# Reading a nanobody interface with the toxin RelE

The starting design is a nanobody modelled against RelE, an addiction module toxin from Bosea. Structures and binding effects alike come from evaluating computer-built interfaces, not from measurement.

Target: MGDVYKFKPFARYARKAGISDAMLCRAAQEIEAGRVDADLGGGVVKQRVARDGEGRSGGFRTIVLFRVGTSLFFIRGFARNERDNITAVELTLLKQASAVTLSLPPAAIQKAIAAGEIIEIDCGVRS

Starting nanobody: EVQLVESGGGLVQAGGSLRLSCVASGISISMDMMAWYRQPPGNERDWVATIFLGFTQYADSVKGRFTVSRDNAKNTLYLQMNSLEPEDTATYYCWDYLDDIWGQGTLVTVSS

Numbering is sequential along each chain, with no antibody scheme. Target residues are marked as such; all others are the binder's.

Met33, Trp47, Thr50, Gln57 and Trp95 line the target's helical stretch from Val89 to Val100. Phe52 reaches target Phe7 and Ile75, while Tyr97 hydrogen-bonds to target Arg76 and Glu90. This design is the first lead, and each variant is built on and compared with the current lead.

## Variant 1

Problem: What does Gln57Ile + Tyr97Asp do?

Solution: It is computed to be neutral. In CDR3, Asp97 trades tyrosine's hydrogen bonds and leucine contacts for a salt bridge to target Arg76, but sits near like-charged target Glu90. The pose shifts, with Ile57 on target Thr92 and Leu93. Gains and losses may cancel.

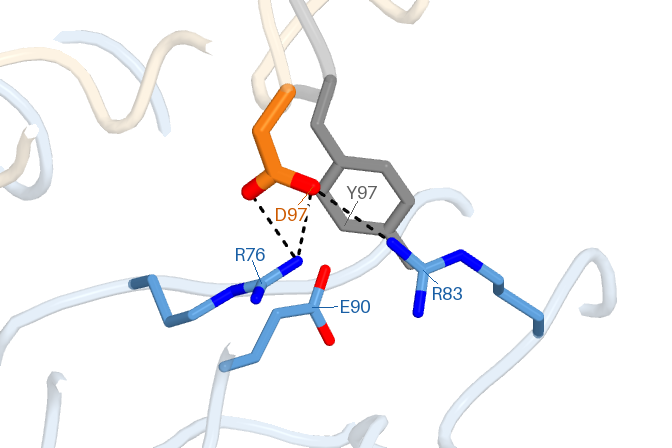
Tyr97Asp near target Arg76 and Glu90, with the old side chain gray, the new orange and the target blue. These views use one predicted model apiece and draw its polar contacts as dashes; the text follows the consensus of the predictions, so the two can differ.

## Variant 2

Problem: How does Met33Phe + Leu53Gln fare?

Solution: The computed result is unchanged. Phe33 in CDR1 keeps target Leu93 but loses target Ala97, and polar Gln53 in CDR2 leaves target Phe7. Those lost contacts seem dispensable here.

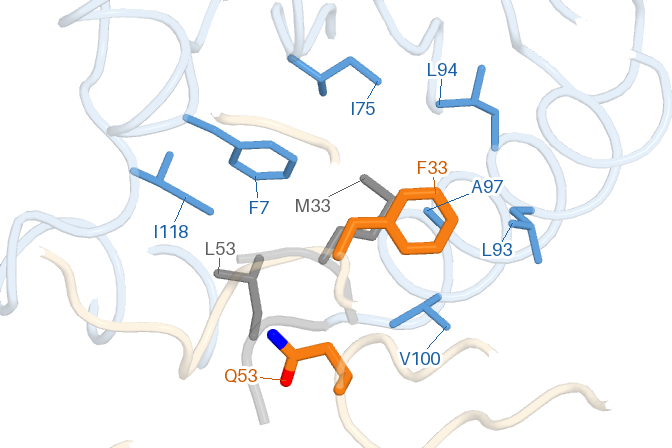
Met33Phe + Leu53Gln with target Phe7, Leu93 and Ala97.

## Variant 3

Problem: What follows from Met31Leu + Leu98Ile?

Solution: These conservative substitutions are computed to be neutral. As the pose shifts, Leu31 adds target Pro9 and Ile98 adds target Arg12, perhaps offsetting Phe52's loss of target Phe7.

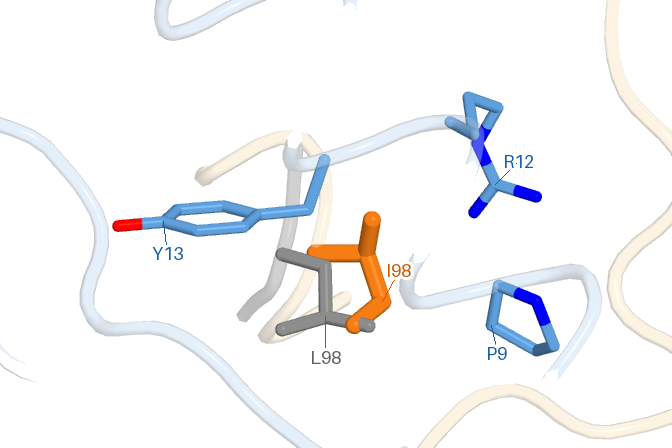
Leu98Ile beside target Pro9 and Arg12.

## Variant 4

Problem: What is the effect of Phe52Gly in CDR2?

Solution: It is computed to make little difference. The ring's packing on target Phe7, Ile75, Ala97 and Val100 disappears, but new hydrogen bonds from Ser28 and Ser30 to target Glu117 may compensate.

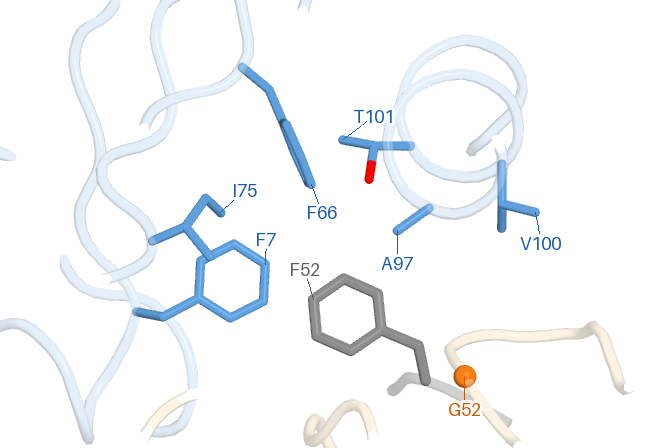
Phe52Gly amid target Phe7, Ile75, Ala97 and Val100.

## Variant 5

Problem: How does Thr50Arg in CDR2 compare?

Solution: It is computed to be unfavorable, with no reliable pose. Threonine rests on target Leu93, a nonpolar spot that probably suits a long, charged side chain poorly.

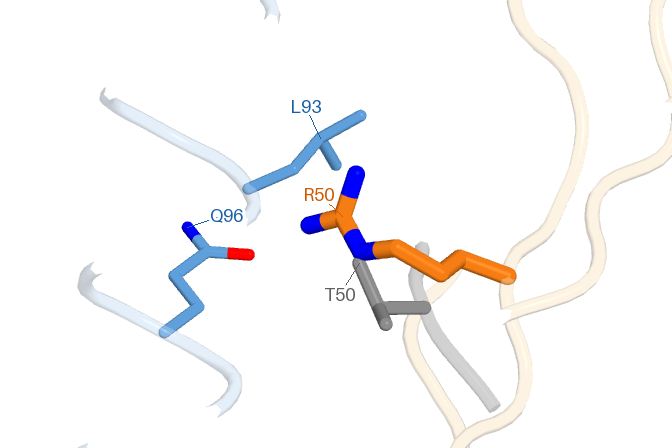
Thr50Arg near target Leu93 and Gln96.

## Variant 6

Problem: What happens with Phe52Tyr + Leu53Asp + Phe55Leu?

Solution: The trio is computed to be strongly unfavorable, and its placement is uncertain. The original CDR2 residues cover target Phe7, Ile75, Val100 and Leu104. Burying a hydroxyl or carboxylate there could be costly, though no substitution is isolated.

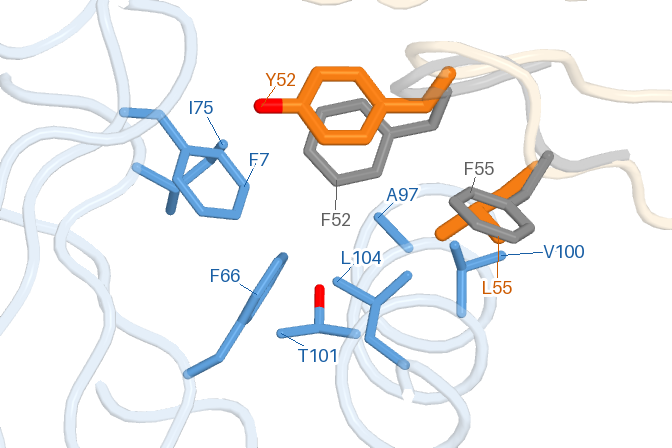
Phe52Tyr + Phe55Leu laid onto the earlier pose, near target Phe7, Ile75 and Val100.

## Variant 7

Problem: What does Phe55Met + Tyr97Trp + Leu98Met do?

Solution: Computed to be strongly favorable, it becomes the current lead. Trp97 retains a hydrogen bond to target Glu90, and both Trp97 and Met98 make backbone hydrogen bonds with target Arg76. Met98 also reaches target Ile75, while Met55 moves from target Val100 and Leu104 to Gln96 and Ala97. Firmer anchoring of CDR3 on the strand is a plausible cause.

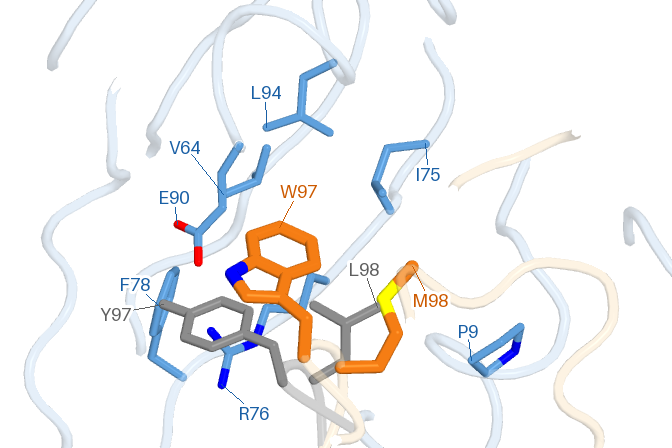
Tyr97Trp + Leu98Met against target Ile75, Arg76 and Glu90.

## Variant 8

Problem: What comes of Asp32Asn in CDR1?

Solution: This substitution is computed to be favorable and is carried forward. It removes a negative charge, but either residue only grazes target Pro9, so contacts do not explain the gain.

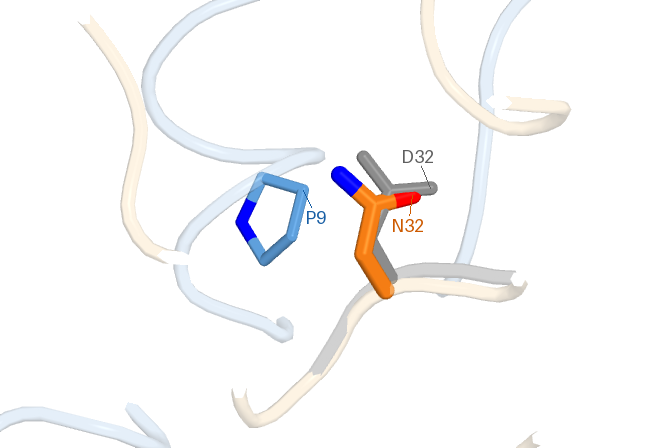
Asp32Asn beside target Pro9.

## Variant 9

Problem: How does Gln57His + Trp97Gln fare?

Solution: The pair is computed to be strongly unfavorable. Gln97 still hydrogen-bonds to target Glu90 but loses target Arg76 and Leu94, while His57 loses target Val89. The Glu90 bond alone seems insufficient.

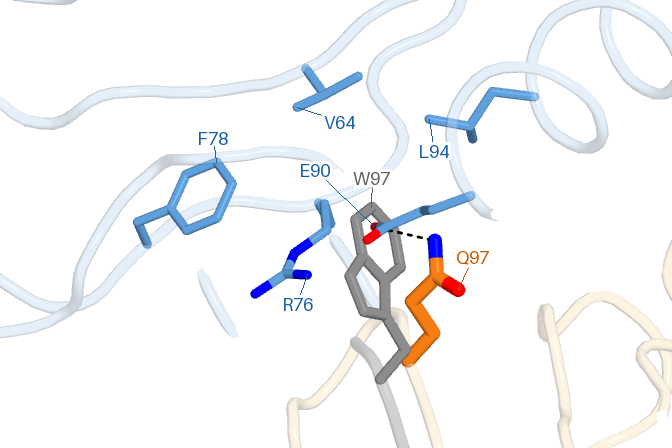
Trp97Gln among target Arg76, Glu90 and Leu94.

## Variant 10

Problem: What is the effect of Met33Tyr + Asp99Glu?

Solution: The computed effect is strongly unfavorable. Glu99 preserves the salt bridge to target Arg12, but Tyr33 keeps only target Leu93, losing Glu90 and Leu94. Trp97 also loses its hydrogen bond to target Glu90, suggesting that the disturbance spreads.

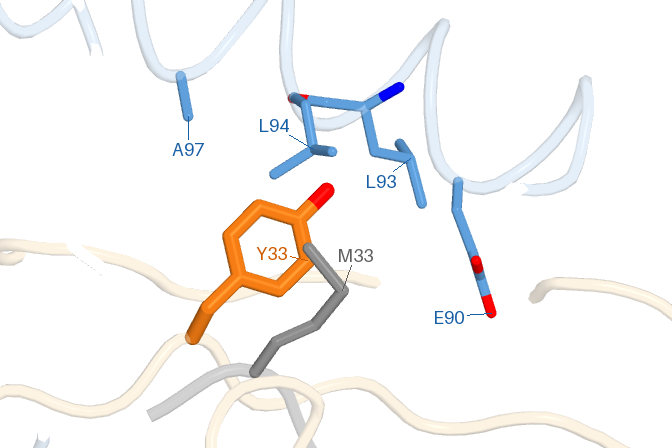
Met33Tyr near target Glu90, Leu93 and Leu94.

## Variant 11

Problem: How does Met55Leu + Met98Trp + Asp100Asn compare?

Solution: It is computed to be strongly unfavorable. Asn100 replaces a like-charge encounter with target Glu82 by a hydrogen bond, and Leu55 loses target Ala97. Trp98 reaches target Phe7, Phe66 and Leu94 but forfeits the backbone bond to target Arg76. Its bulk may unsettle the loop.

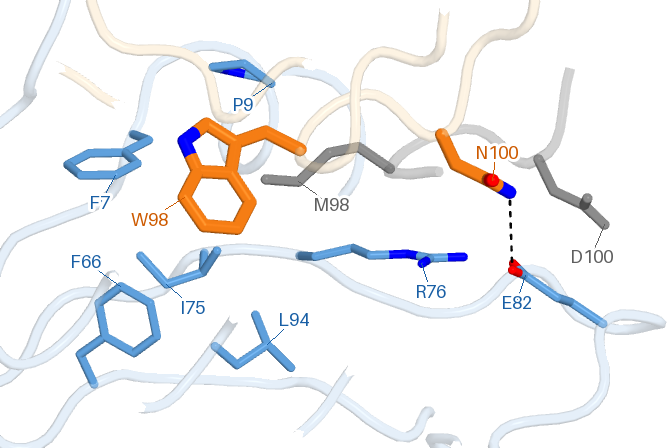
Met98Trp + Asp100Asn with target Phe7, Phe66, Arg76 and Glu82.

## Variant 12

Problem: What follows from Met33Phe + Gly54Thr?

Solution: Together they are computed to be favorable, giving a new lead. Phe33 trades target Glu90 for Ala97 while retaining Leu93 and Leu94, a wholly nonpolar patch suited to its ring. Thr54 only brushes target Val100. Met33Phe appeared in a neutral pair earlier, so the partner substitution or background probably matters.

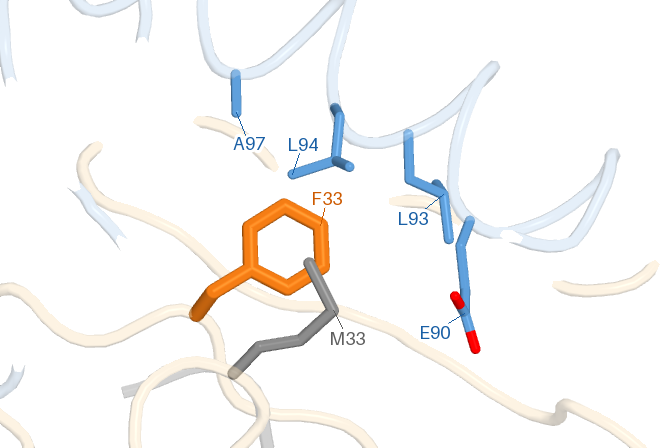
Met33Phe against target Leu93, Leu94 and Ala97.

## Variant 13

Problem: What does Gly26Tyr + Phe33Tyr + Gln57Pro do?

Solution: The computed outcome is neutral. Tyr26 makes no lasting contact, Tyr33 loses target Leu93, and Pro57 gives up the hydrogen bond to target Gln96. Added packing by Phe52 and Met55 on target Val100 may compensate.

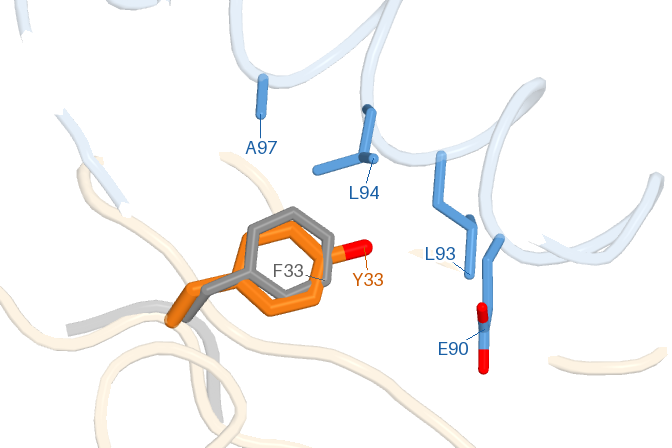
Phe33Tyr near target Leu93, Leu94 and Ala97.

## Variant 14

Problem: What happens with Trp97Arg + Met98Trp?

Solution: This variant is computed to be strongly unfavorable. Arg97 forms a salt bridge to target Glu90 but faces positive target Arg76, losing the backbone bond and the packing on target Val64, Ile75 and Leu94. The pose shifts and Trp98 leaves target Phe7 and Pro9. Charge pairing apparently cannot offset these losses.

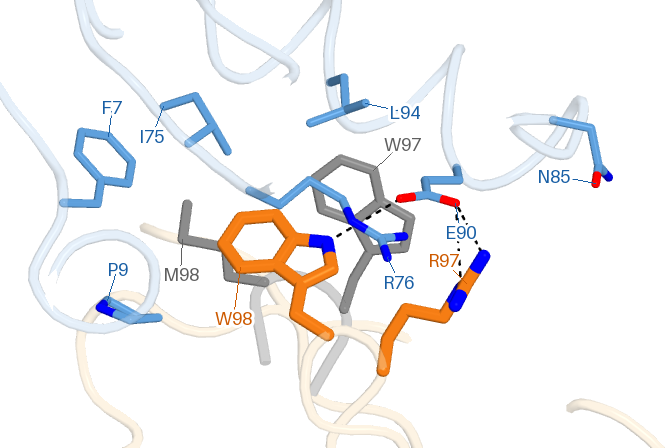
Trp97Arg + Met98Trp near target Ile75, Arg76 and Glu90.

## Variant 15

Problem: How does Ile27Leu + Thr54Tyr + Met98Phe fare?

Solution: It is computed to be about even with the current lead. Phe98 reproduces methionine's packing on target Phe7, Pro9 and Ile75, and Leu27 stays peripheral. Tyr54 packs on target Val100 and hydrogen-bonds to target Ser103, without net gain.

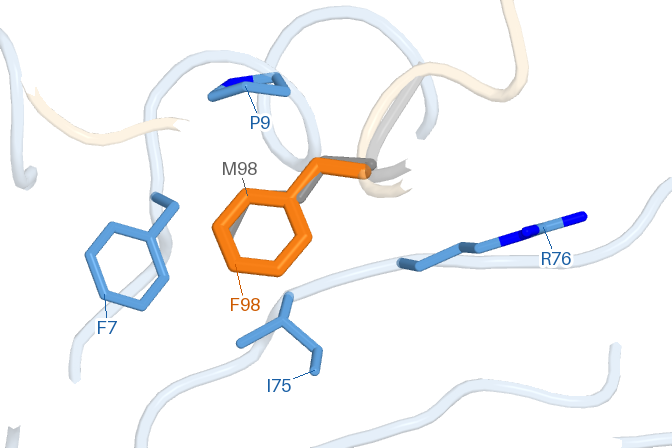
Met98Phe against target Phe7, Pro9 and Ile75.

## Variant 16

Problem: What is the effect of Trp97Ile?

Solution: This single substitution is computed to be strongly unfavorable. Isoleucine merely skims target Arg76, losing the backbone bond and target Val64, Ile75 and Leu94. Hydrophobicity without tryptophan's reach appears inadequate.

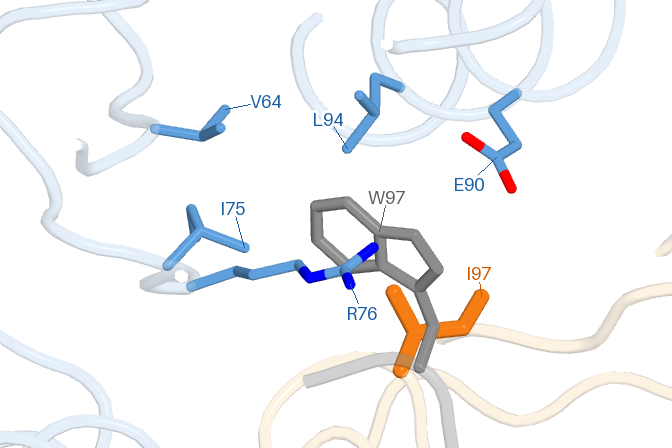
Trp97Ile among target Val64, Ile75, Arg76 and Leu94.

## Variant 17

Problem: How does Met55Gly + Trp97Phe compare?

Solution: It is computed to be unfavorable, though less so than Trp97Ile. Phe97 preserves the backbone bond and most packing but misses target Val64, while Gly55 gives up target Gln96 and Ala97. Either loss could contribute.

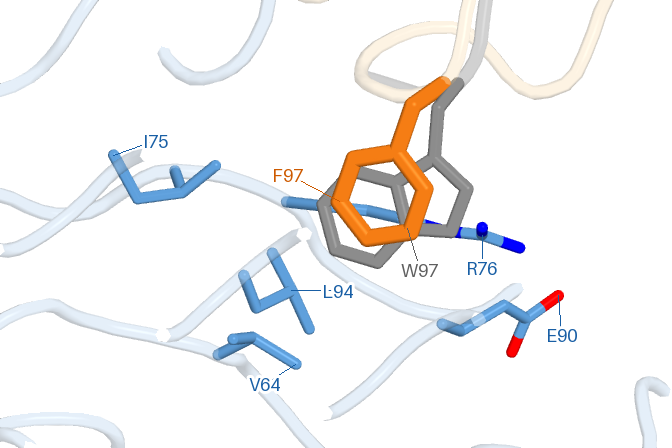
Trp97Phe near target Val64, Ile75, Arg76 and Leu94.

## Variant 18

Problem: What comes of Gly26Ile in CDR1?

Solution: It is computed to be neutral, probably because neither residue steadily touches the target.

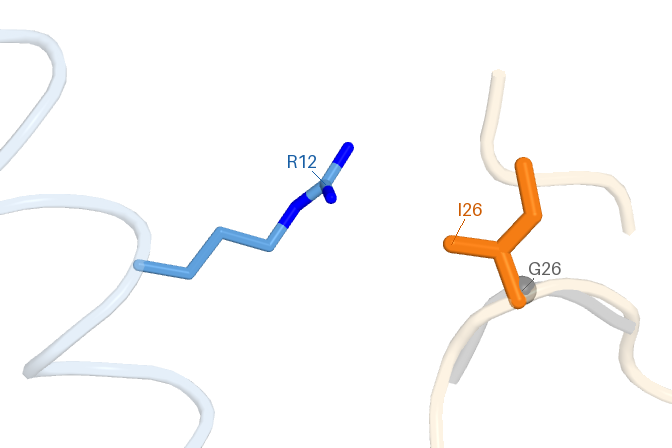
Gly26Ile with target Arg12.

## What this target wants

The best design is variant 12, carrying Asp32Asn + Met33Phe + Gly54Thr + Phe55Met + Tyr97Trp + Leu98Met. It is computed to be strongly favorable relative to the start, with a confidently predicted interface.

Final nanobody: EVQLVESGGGLVQAGGSLRLSCVASGISISMNFMAWYRQPPGNERDWVATIFLTMTQYADSVKGRFTVSRDNAKNTLYLQMNSLEPEDTATYYCWDWMDDIWGQGTLVTVSS

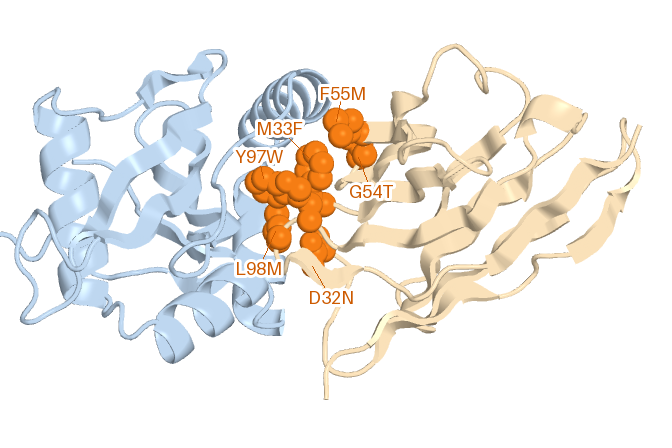
The final complex, with the target pale blue, the binder pale orange and substituted side chains as orange spheres.

The predictions favor tryptophan at binder position 97, spanning target Val64, Ile75, Arg76 and Leu94, with a backbone hydrogen bond to target Arg76. Position 98 suits methionine or phenylalanine against target Phe7, Pro9 and Ile75. On the helix, the favored design places Phe33 over target Leu93, Leu94 and Ala97, compact Thr50 on target Leu93, and Met55 on target Gln96 and Ala97.

Around this core, Asp99 and Asp100 pair with target Arg12 and Arg76, and Ser28 and Ser30 hydrogen-bond to target Glu117. Asparagine is preferred to aspartate at position 32, while position 26 appears permissive.

The predictions argue against arginine at position 50 and against replacing Trp97, although aspartate is tolerated there in an early variant. Tryptophan at position 98 and the more polar CDR2 combination also look risky, but they appear only alongside other substitutions.